# Fitting a nanobody to RecX

The site considered here on the regulatory protein RecX, from Alcanivoracaceae, mixes oily side chains with charged groups and exposed loop backbone. Covering oily surface is favorable, but covering polar groups strips away their water, and a binder has to balance the two. Nothing here has been made or tested, so all structures and outcomes are computed.

RecX target: MSEPLTEAELRQRAVALLARRDHSRRELVTKLQQRLGDQPALEAVLAWCEEHDFIDDRRFAGFFVRARIERGQGMLRIRQELQLKGVENDWIAEALENAEVDWFALAKDVRARRFRQYPQDQKEKAKQLRFLQSRGFNAEQSFAALDMQDAELD

Starting nanobody: EVQLLESGGGEVQPGGSLRLSCAASGFTIEGGFLTWYRQAPGKQREWVSVINYSGKTVLAESVKGRFTISRDNAKNTLYLQMSSLRAEDTAVYYCARHSLMPSLVDWASWGQGTLVTVKP

Backbone model:
Amino acid sequence: MSEPLTEAELRQRAVALLARRDHSRRELVTKLQQRLGDQPALEAVLAWCEEHDFIDDRRFAGFFVRARIERGQGMLRIRQELQLKGVENDWIAEALENAEVDWFALAKDVRARRFRQYPQDQKEKAKQLRFLQSRGFNAEQSFAALDMQDAELD
Amino acid sequence: EVQLLESGGGEVQPGGSLRLSCAASGFTIEGGFLTWYRQAPGKQREWVSVINYSGKTVLAESVKGRFTISRDNAKNTLYLQMSSLRAEDTAVYYCARHSLMPSLVDWASWGQGTLVTVKP
Repeated sequence: MSEPLTEAELRQRAVALLARRDHSRRELVTKLQQRLGDQPALEAVLAWCEEHDFIDDRRFAGFFVRARIERGQGMLRIRQELQLKGVENDWIAEALENAEVDWFALAKDVRARRFRQYPQDQKEKAKQLRFLQSRGFNAEQSFAALDMQDAELD
Repeated sequence: EVQLLESGGGEVQPGGSLRLSCAASGFTIEGGFLTWYRQAPGKQREWVSVINYSGKTVLAESVKGRFTISRDNAKNTLYLQMSSLRAEDTAVYYCARHSLMPSLVDWASWGQGTLVTVKP
């Protein structure tokens, strides 16, 4: 087992991770512990990171939401993932609201890209509904995305 | 296309000074998270100076009091002012841009580096 890192050495390791991408506080803790084991300086380094804006869960949530919307994920899945990453519910709600997403339009887009055709029978309808719900769209959004009448009106 | 171009390296005597430049294109450095790194032969790359999203600057302990990071938003250029240089500061110096898309791509934008040699 190697000796514990000094605070300065642990700062170096933490900033190296953060230079690749933004992290939530919990993500950073998890990575440092997995790679380095218990480190007595961990809490001091985390406080230092927060003081100097190296980590900021509110900022992290904002960029996370935008990236996941681009991948076609719905609000429920994004919320669940941010909760697992340790972000406070108030910051999750703020990030989702600030994204200004029409979740119904997004669900329609996501369905159309995956399946190309609207469902022709109840079996196919159930299949497409399960896919949309697995992506994190709620029931109203998912059912609306299967509604051929809106597409025809255009 | 994001590009970073470091310059200003060279040979210097112990105690000397150099100013490194990192010209950025393809993004605006204002409000960005930007880092100077260095890598000595046979060693791991380490950060030496950071300017964070709020414009606050932080120095690594090994260079505290000797280096200063700054930026010129009009020229879209990041600087590292190095003074009281020591032999252990010999390294290739890189600037880097922090990715703000944590769930899409694990990527950073790096320059090619500029060599600083402090004579023993």

Numbering is sequential along each chain, without an antibody scheme. Each step mutates the template, meaning the best design so far.

## Step 1: N52Q/H98Y

N52Q/H98Y is evaluated first, and the result is a looser predicted binder than the template. In the binder's CDR2 loop, Asn52 hydrogen-bonds to the backbone of RecX His52, while His98 in CDR3 bonds to the backbone of RecX Leu18, Arg21 and Asp22. Larger side chains may upset these bonds, but the variant cannot be placed reliably, and neither mutation can be singled out.

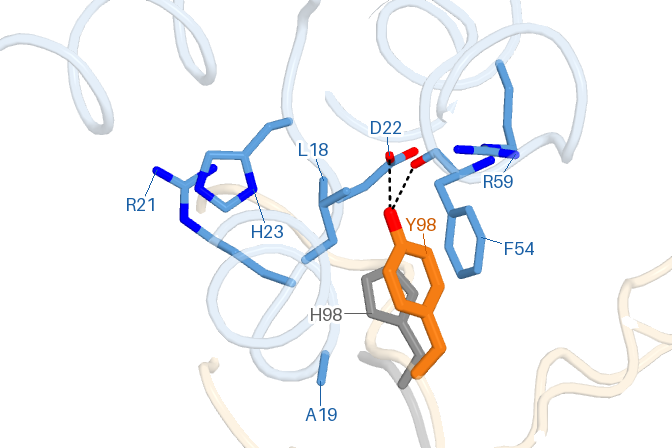
H98Y near RecX Leu18, Arg21 and Asp22, with the old side chain gray, the new one orange and target residues blue. These views use one predicted model apiece and draw its polar contacts as dashes; the text goes by what most predictions agree on, which may be fewer bonds.

## Step 2: Y53E/M101D

Under Y53E/M101D, predicted binding is far better. In CDR3, Met101 only grazes RecX Glu70, whereas Asp101 rests against RecX Ala67 and forms a salt bridge with RecX Arg71. In CDR2, Glu53 keeps little of the tyrosine's contact with RecX Arg59, and several contacts shift elsewhere. The new charge pair is the likeliest explanation, although this step does not separate the mutations. Both enter the template.

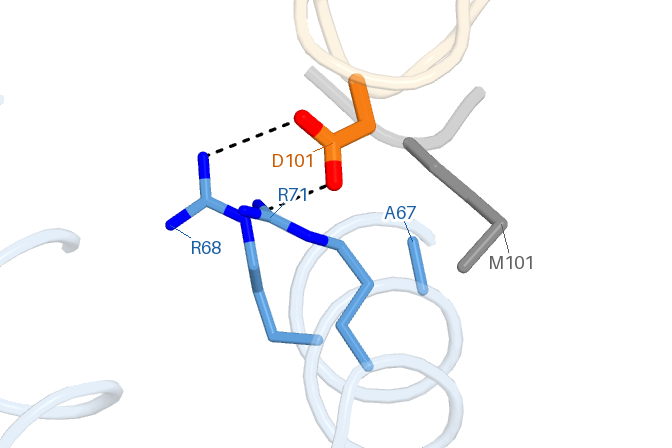
M101D near RecX Ala67, Arg68 and Arg71, with the old binder laid onto the new pose.

## Step 3: S54R

Variant S54R shows a predicted loss of affinity. Ser54 in CDR2 hydrogen-bonds to RecX Asp53, and arginine replaces that bond with salt bridges to RecX Asp53 and Asp56. Other contacts come and go, and binder Leu59 and Glu61 lose their backbone bonds to RecX Gln12. Accommodating the long side chain may shift the binder at a cost the bridges cannot repay.

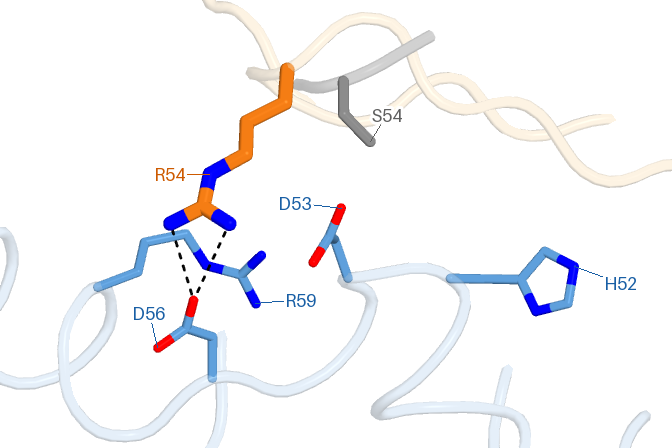
S54R beside RecX Asp53 and Asp56.

## Step 4: L59Y/P102L

L59Y/P102L yields a binder expected to be far looser than the template. Leu59 in CDR2 bonds through its backbone to RecX Gln12, and Pro102 in CDR3 just brushes RecX Arg21. Proline restricts the backbone, so removing it may disturb the loop's shape, but no dependable model of the variant shows which mutation matters.

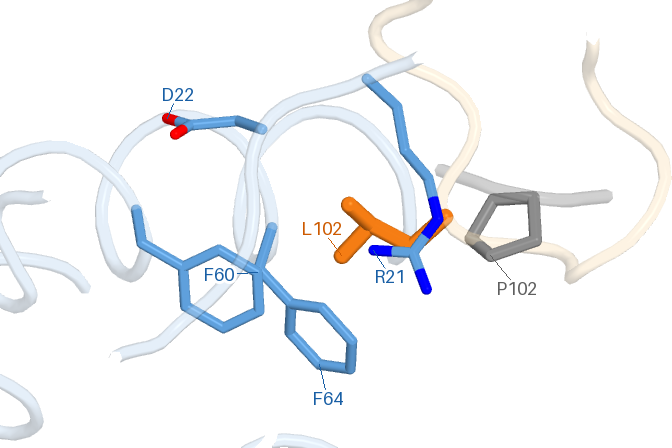
P102L with RecX Arg21, Asp22, Phe60 and Phe64.

## Step 5: V50Y/S99D

With V50Y/S99D, computed binding is far worse. Val50 in CDR2 lightly touches RecX Val15, Ala19 and Phe54, while Ser99 in CDR3 pairs backbone to backbone with RecX Arg20. Tyrosine may crowd its oily neighbors, or aspartate may bury a charge without a partner. Both ideas are guesses, since the variant's placement is uncertain.

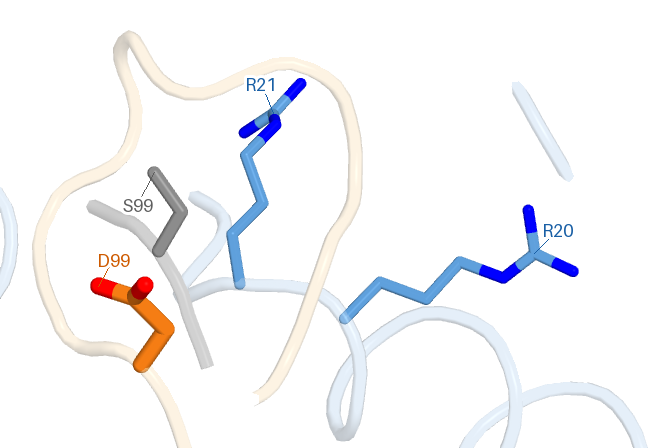
S99D beside RecX Arg20 and Arg21.

## Step 6: V58W/D101A

Variant V58W/D101A brings a large predicted loss of affinity. Val58 in CDR2 nestles against RecX Val15, Trp48 and Phe54, where tryptophan may be too bulky. Alanine at binder position 101 cannot keep the salt bridge to RecX Arg71. Either could account for the loss, and no convincing complex emerges to decide between them.

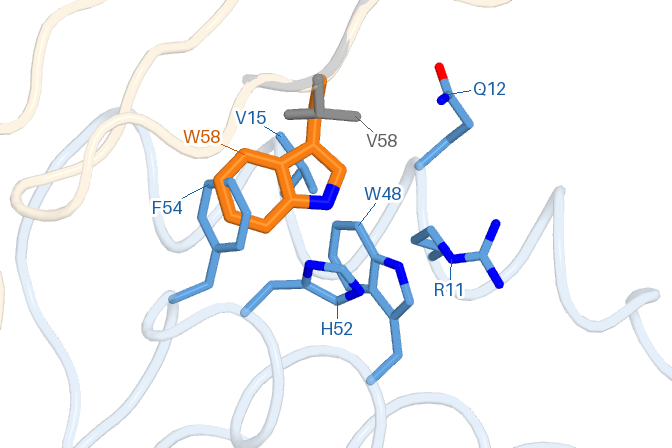
V58W near RecX Val15, Trp48 and Phe54, with the variant laid onto the template's pose.

## Step 7: S103G

Here S103G is evaluated, and the binder is predicted to be about as tight as the template. Ser103 in CDR3 hydrogen-bonds to RecX Arg71, whereas glycine merely skims RecX Arg68. The bond appears dispensable, perhaps because water can substitute for it. The template keeps serine.

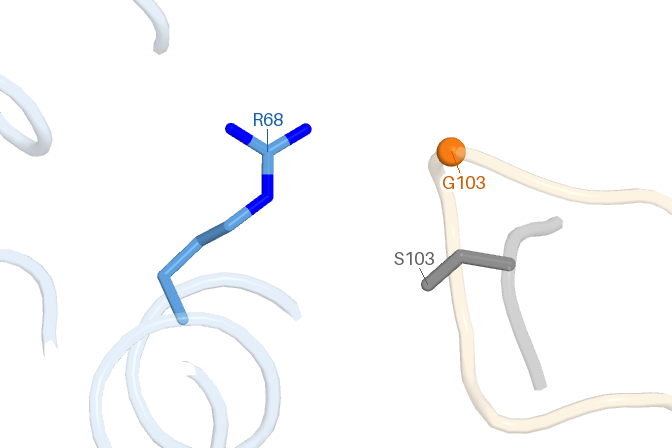
S103G near RecX Arg68, with the old binder laid onto the new pose.

## Step 8: D101Y

Under D101Y, modelled binding is far worse. This mutation isolates binder Asp101, which lies against RecX Ala67 and pairs with RecX Arg71. The variant has no trustworthy bound structure, but tyrosine both removes the charge and adds bulk. Together with the methionine and alanine results, this suggests that the position needs a small acid.

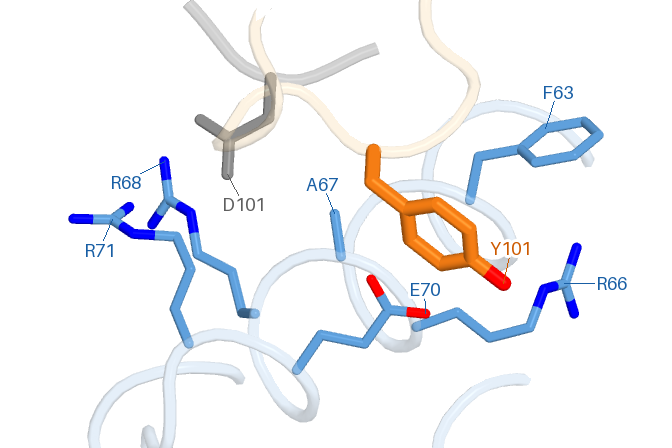
D101Y near RecX Ala67, Glu70 and Arg71, with the variant laid onto the template's pose.

## Step 9: E53D/D101T

Variant E53D/D101T loses predicted affinity. Binder Asp53 forms a salt bridge with RecX Arg59, which Glu53 hardly reaches. Binder Thr101 still touches RecX Ala67, but RecX Arg71 loses both its salt bridge and its bond to binder Ser103. The bridge gained apparently fails to repay these losses, suggesting that a charge pair's value depends on its location.

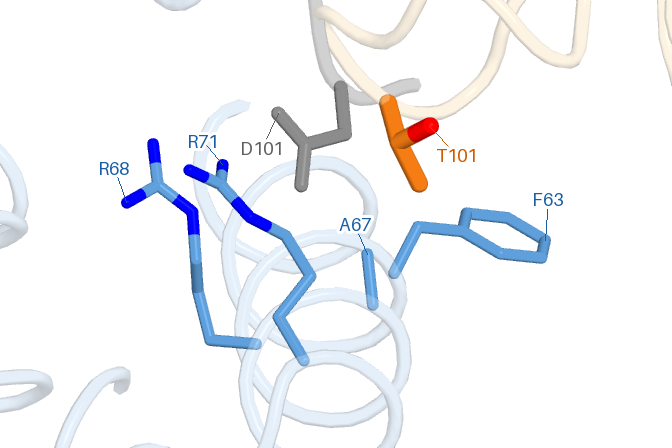
D101T with RecX Phe63, Ala67, Arg68 and Arg71.

## Step 10: N52S

N52S produces a far looser predicted binder than the template. Binder Asn52 now bonds to the backbone of RecX His52 and Asp53 and leans on RecX Phe54. Serine may be too short to supply those bonds in this template, though the variant's binding geometry is unresolved.

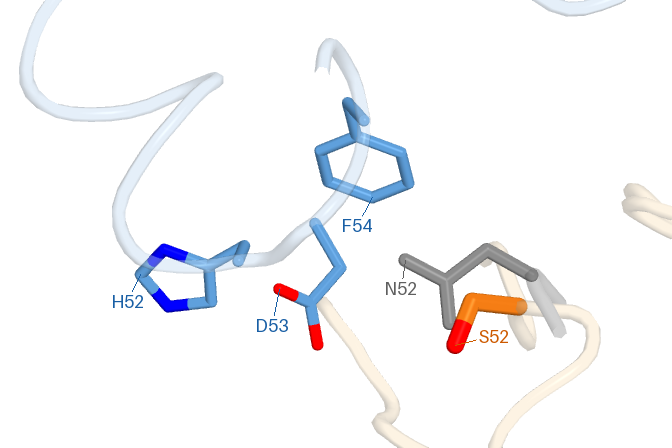
N52S beside RecX His52, Asp53 and Phe54.

## Step 11: H98R/V105G

With H98R/V105G, predicted binding is better. In CDR3, His98 lies along RecX Arg20, Arg21 and Asp22, bonding to the backbone of the last. Arg98 covers the same stretch, adds RecX Ala19 and bonds instead to the backbone of RecX Leu18. Binder Gly105 grazes RecX Arg21, where valine has no lasting contact.

The gain comes even though Arg98 approaches the like charge of RecX Arg59 and binder Ser99 loses its backbone bond. Arginine's reach, glycine's flexibility or both may be responsible. Both mutations join the template.

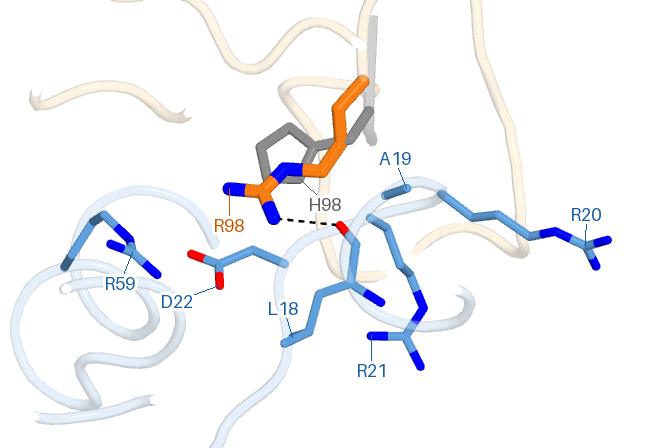
H98R with RecX Leu18 through Asp22 and Arg59.

## Step 12: K56G/S103R

Variant K56G/S103R shows a drop in computed affinity. Lys56 in CDR2 lies across RecX His52 and Phe54, while binder Ser103 now touches RecX Phe64 and hydrogen-bonds to RecX Arg68 and Arg71. Neither replacement holds a steady contact, and binder Asp106 loses its salt bridge to RecX Arg20. Since glycine is tolerated at 103 in step 7, repulsion between arginines or the missing lysine seems a likelier cause than the missing hydroxyl.

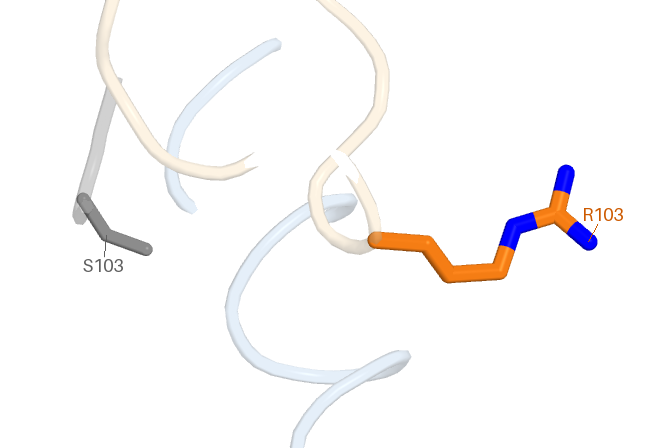
S103R, with the old binder laid onto the new pose and no target residue near enough to draw.

## Step 13: N52S/S54T

When N52S/S54T is evaluated, the binder is expected to be about as tight as the template. In CDR2, Ser52 keeps contact with RecX Phe54 but loses asparagine's bonds to the target backbone. Thr54 retains the hydrogen bond to RecX Asp53 and also presses against it, while binder Lys56 gains a salt bridge there and a bond to the backbone of RecX Glu51.

Compare step 10: threonine may compensate for N52S, or the altered CDR3 may make this template more forgiving. Neither mutation is kept.

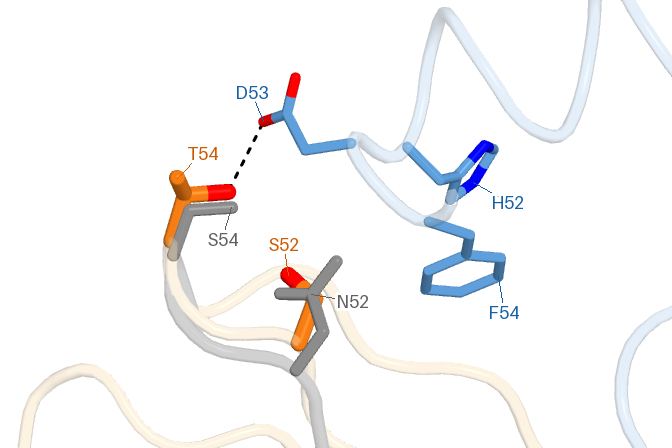
N52S/S54T beside RecX His52, Asp53 and Phe54.

## Step 14: W107V

Under W107V, modelled binding improves. Trp107 in CDR3 scarcely meets RecX Arg20, but Val107 settles against it and forms a backbone-to-backbone hydrogen bond. The smaller, branched side chain probably lets the main chain approach in a suitable shape. Val107 enters the template.

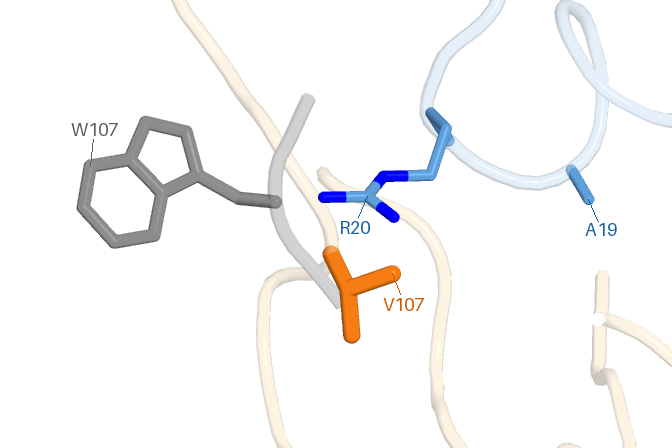
W107V next to RecX Ala19 and Arg20.

## Step 15: V58I

Variant V58I roughly matches the template in predicted affinity. Binder Ile58 keeps valine's contacts with RecX Val15, Trp48 and Phe54 and also reaches RecX Arg11. Nearby gains and losses seem to cancel: binder Lys56, for example, leaves RecX Phe54 and pairs with RecX Asp53. Valine stays.

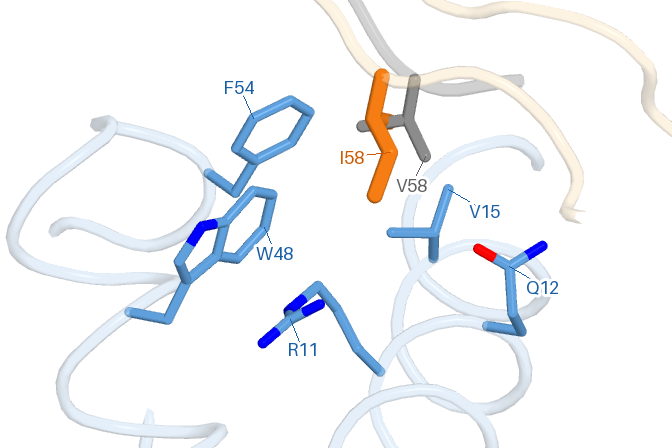
V58I among RecX Arg11, Val15, Trp48 and Phe54.

## The resulting design

The best design is the template from step 14. It carries Y53E/H98R/M101D/V105G/W107V and is predicted to bind far better than the start, with a confidently modelled interface.

Final nanobody: EVQLLESGGGEVQPGGSLRLSCAASGFTIEGGFLTWYRQAPGKQREWVSVINESGKTVLAESVKGRFTISRDNAKNTLYLQMSSLRAEDTAVYYCARRSLDPSLGDVASWGQGTLVTVKP

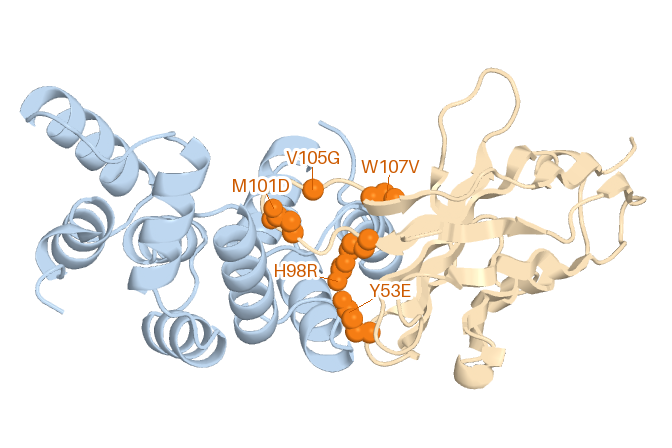
The whole complex, with RecX pale blue, the binder pale orange and side chains that differ from the start as orange spheres.

## What RecX wants from a binder

The predictions most clearly favor aspartate at binder position 101, facing RecX Arg71. Beside it, Pro102 lies against RecX Phe60, Phe63 and Phe64, and a small residue suits position 103. Around RecX Arg20, they favor binder Val107 and the jointly tested Arg98 and Gly105, with Asp106 supplying a salt bridge.

On the oily patch around RecX Val15 and Phe54, the favored models place binder Phe33 and Trp47 alongside modest aliphatic residues, valine at 50 and valine or isoleucine at 58. Compact hydrogen-bonding residues at binder positions 52 and 54 serve the polar edge, and Glu53 ends up paired with RecX Arg59.

The predictions argue against tyrosine at binder position 101, arginine at 54 and, in the earlier template at least, serine alone at 52. Other neutral residues at 101, large aromatics at 50 or 58, arginine at 103 and replacement of Pro102 also look unfavorable, though that evidence comes only from paired mutations.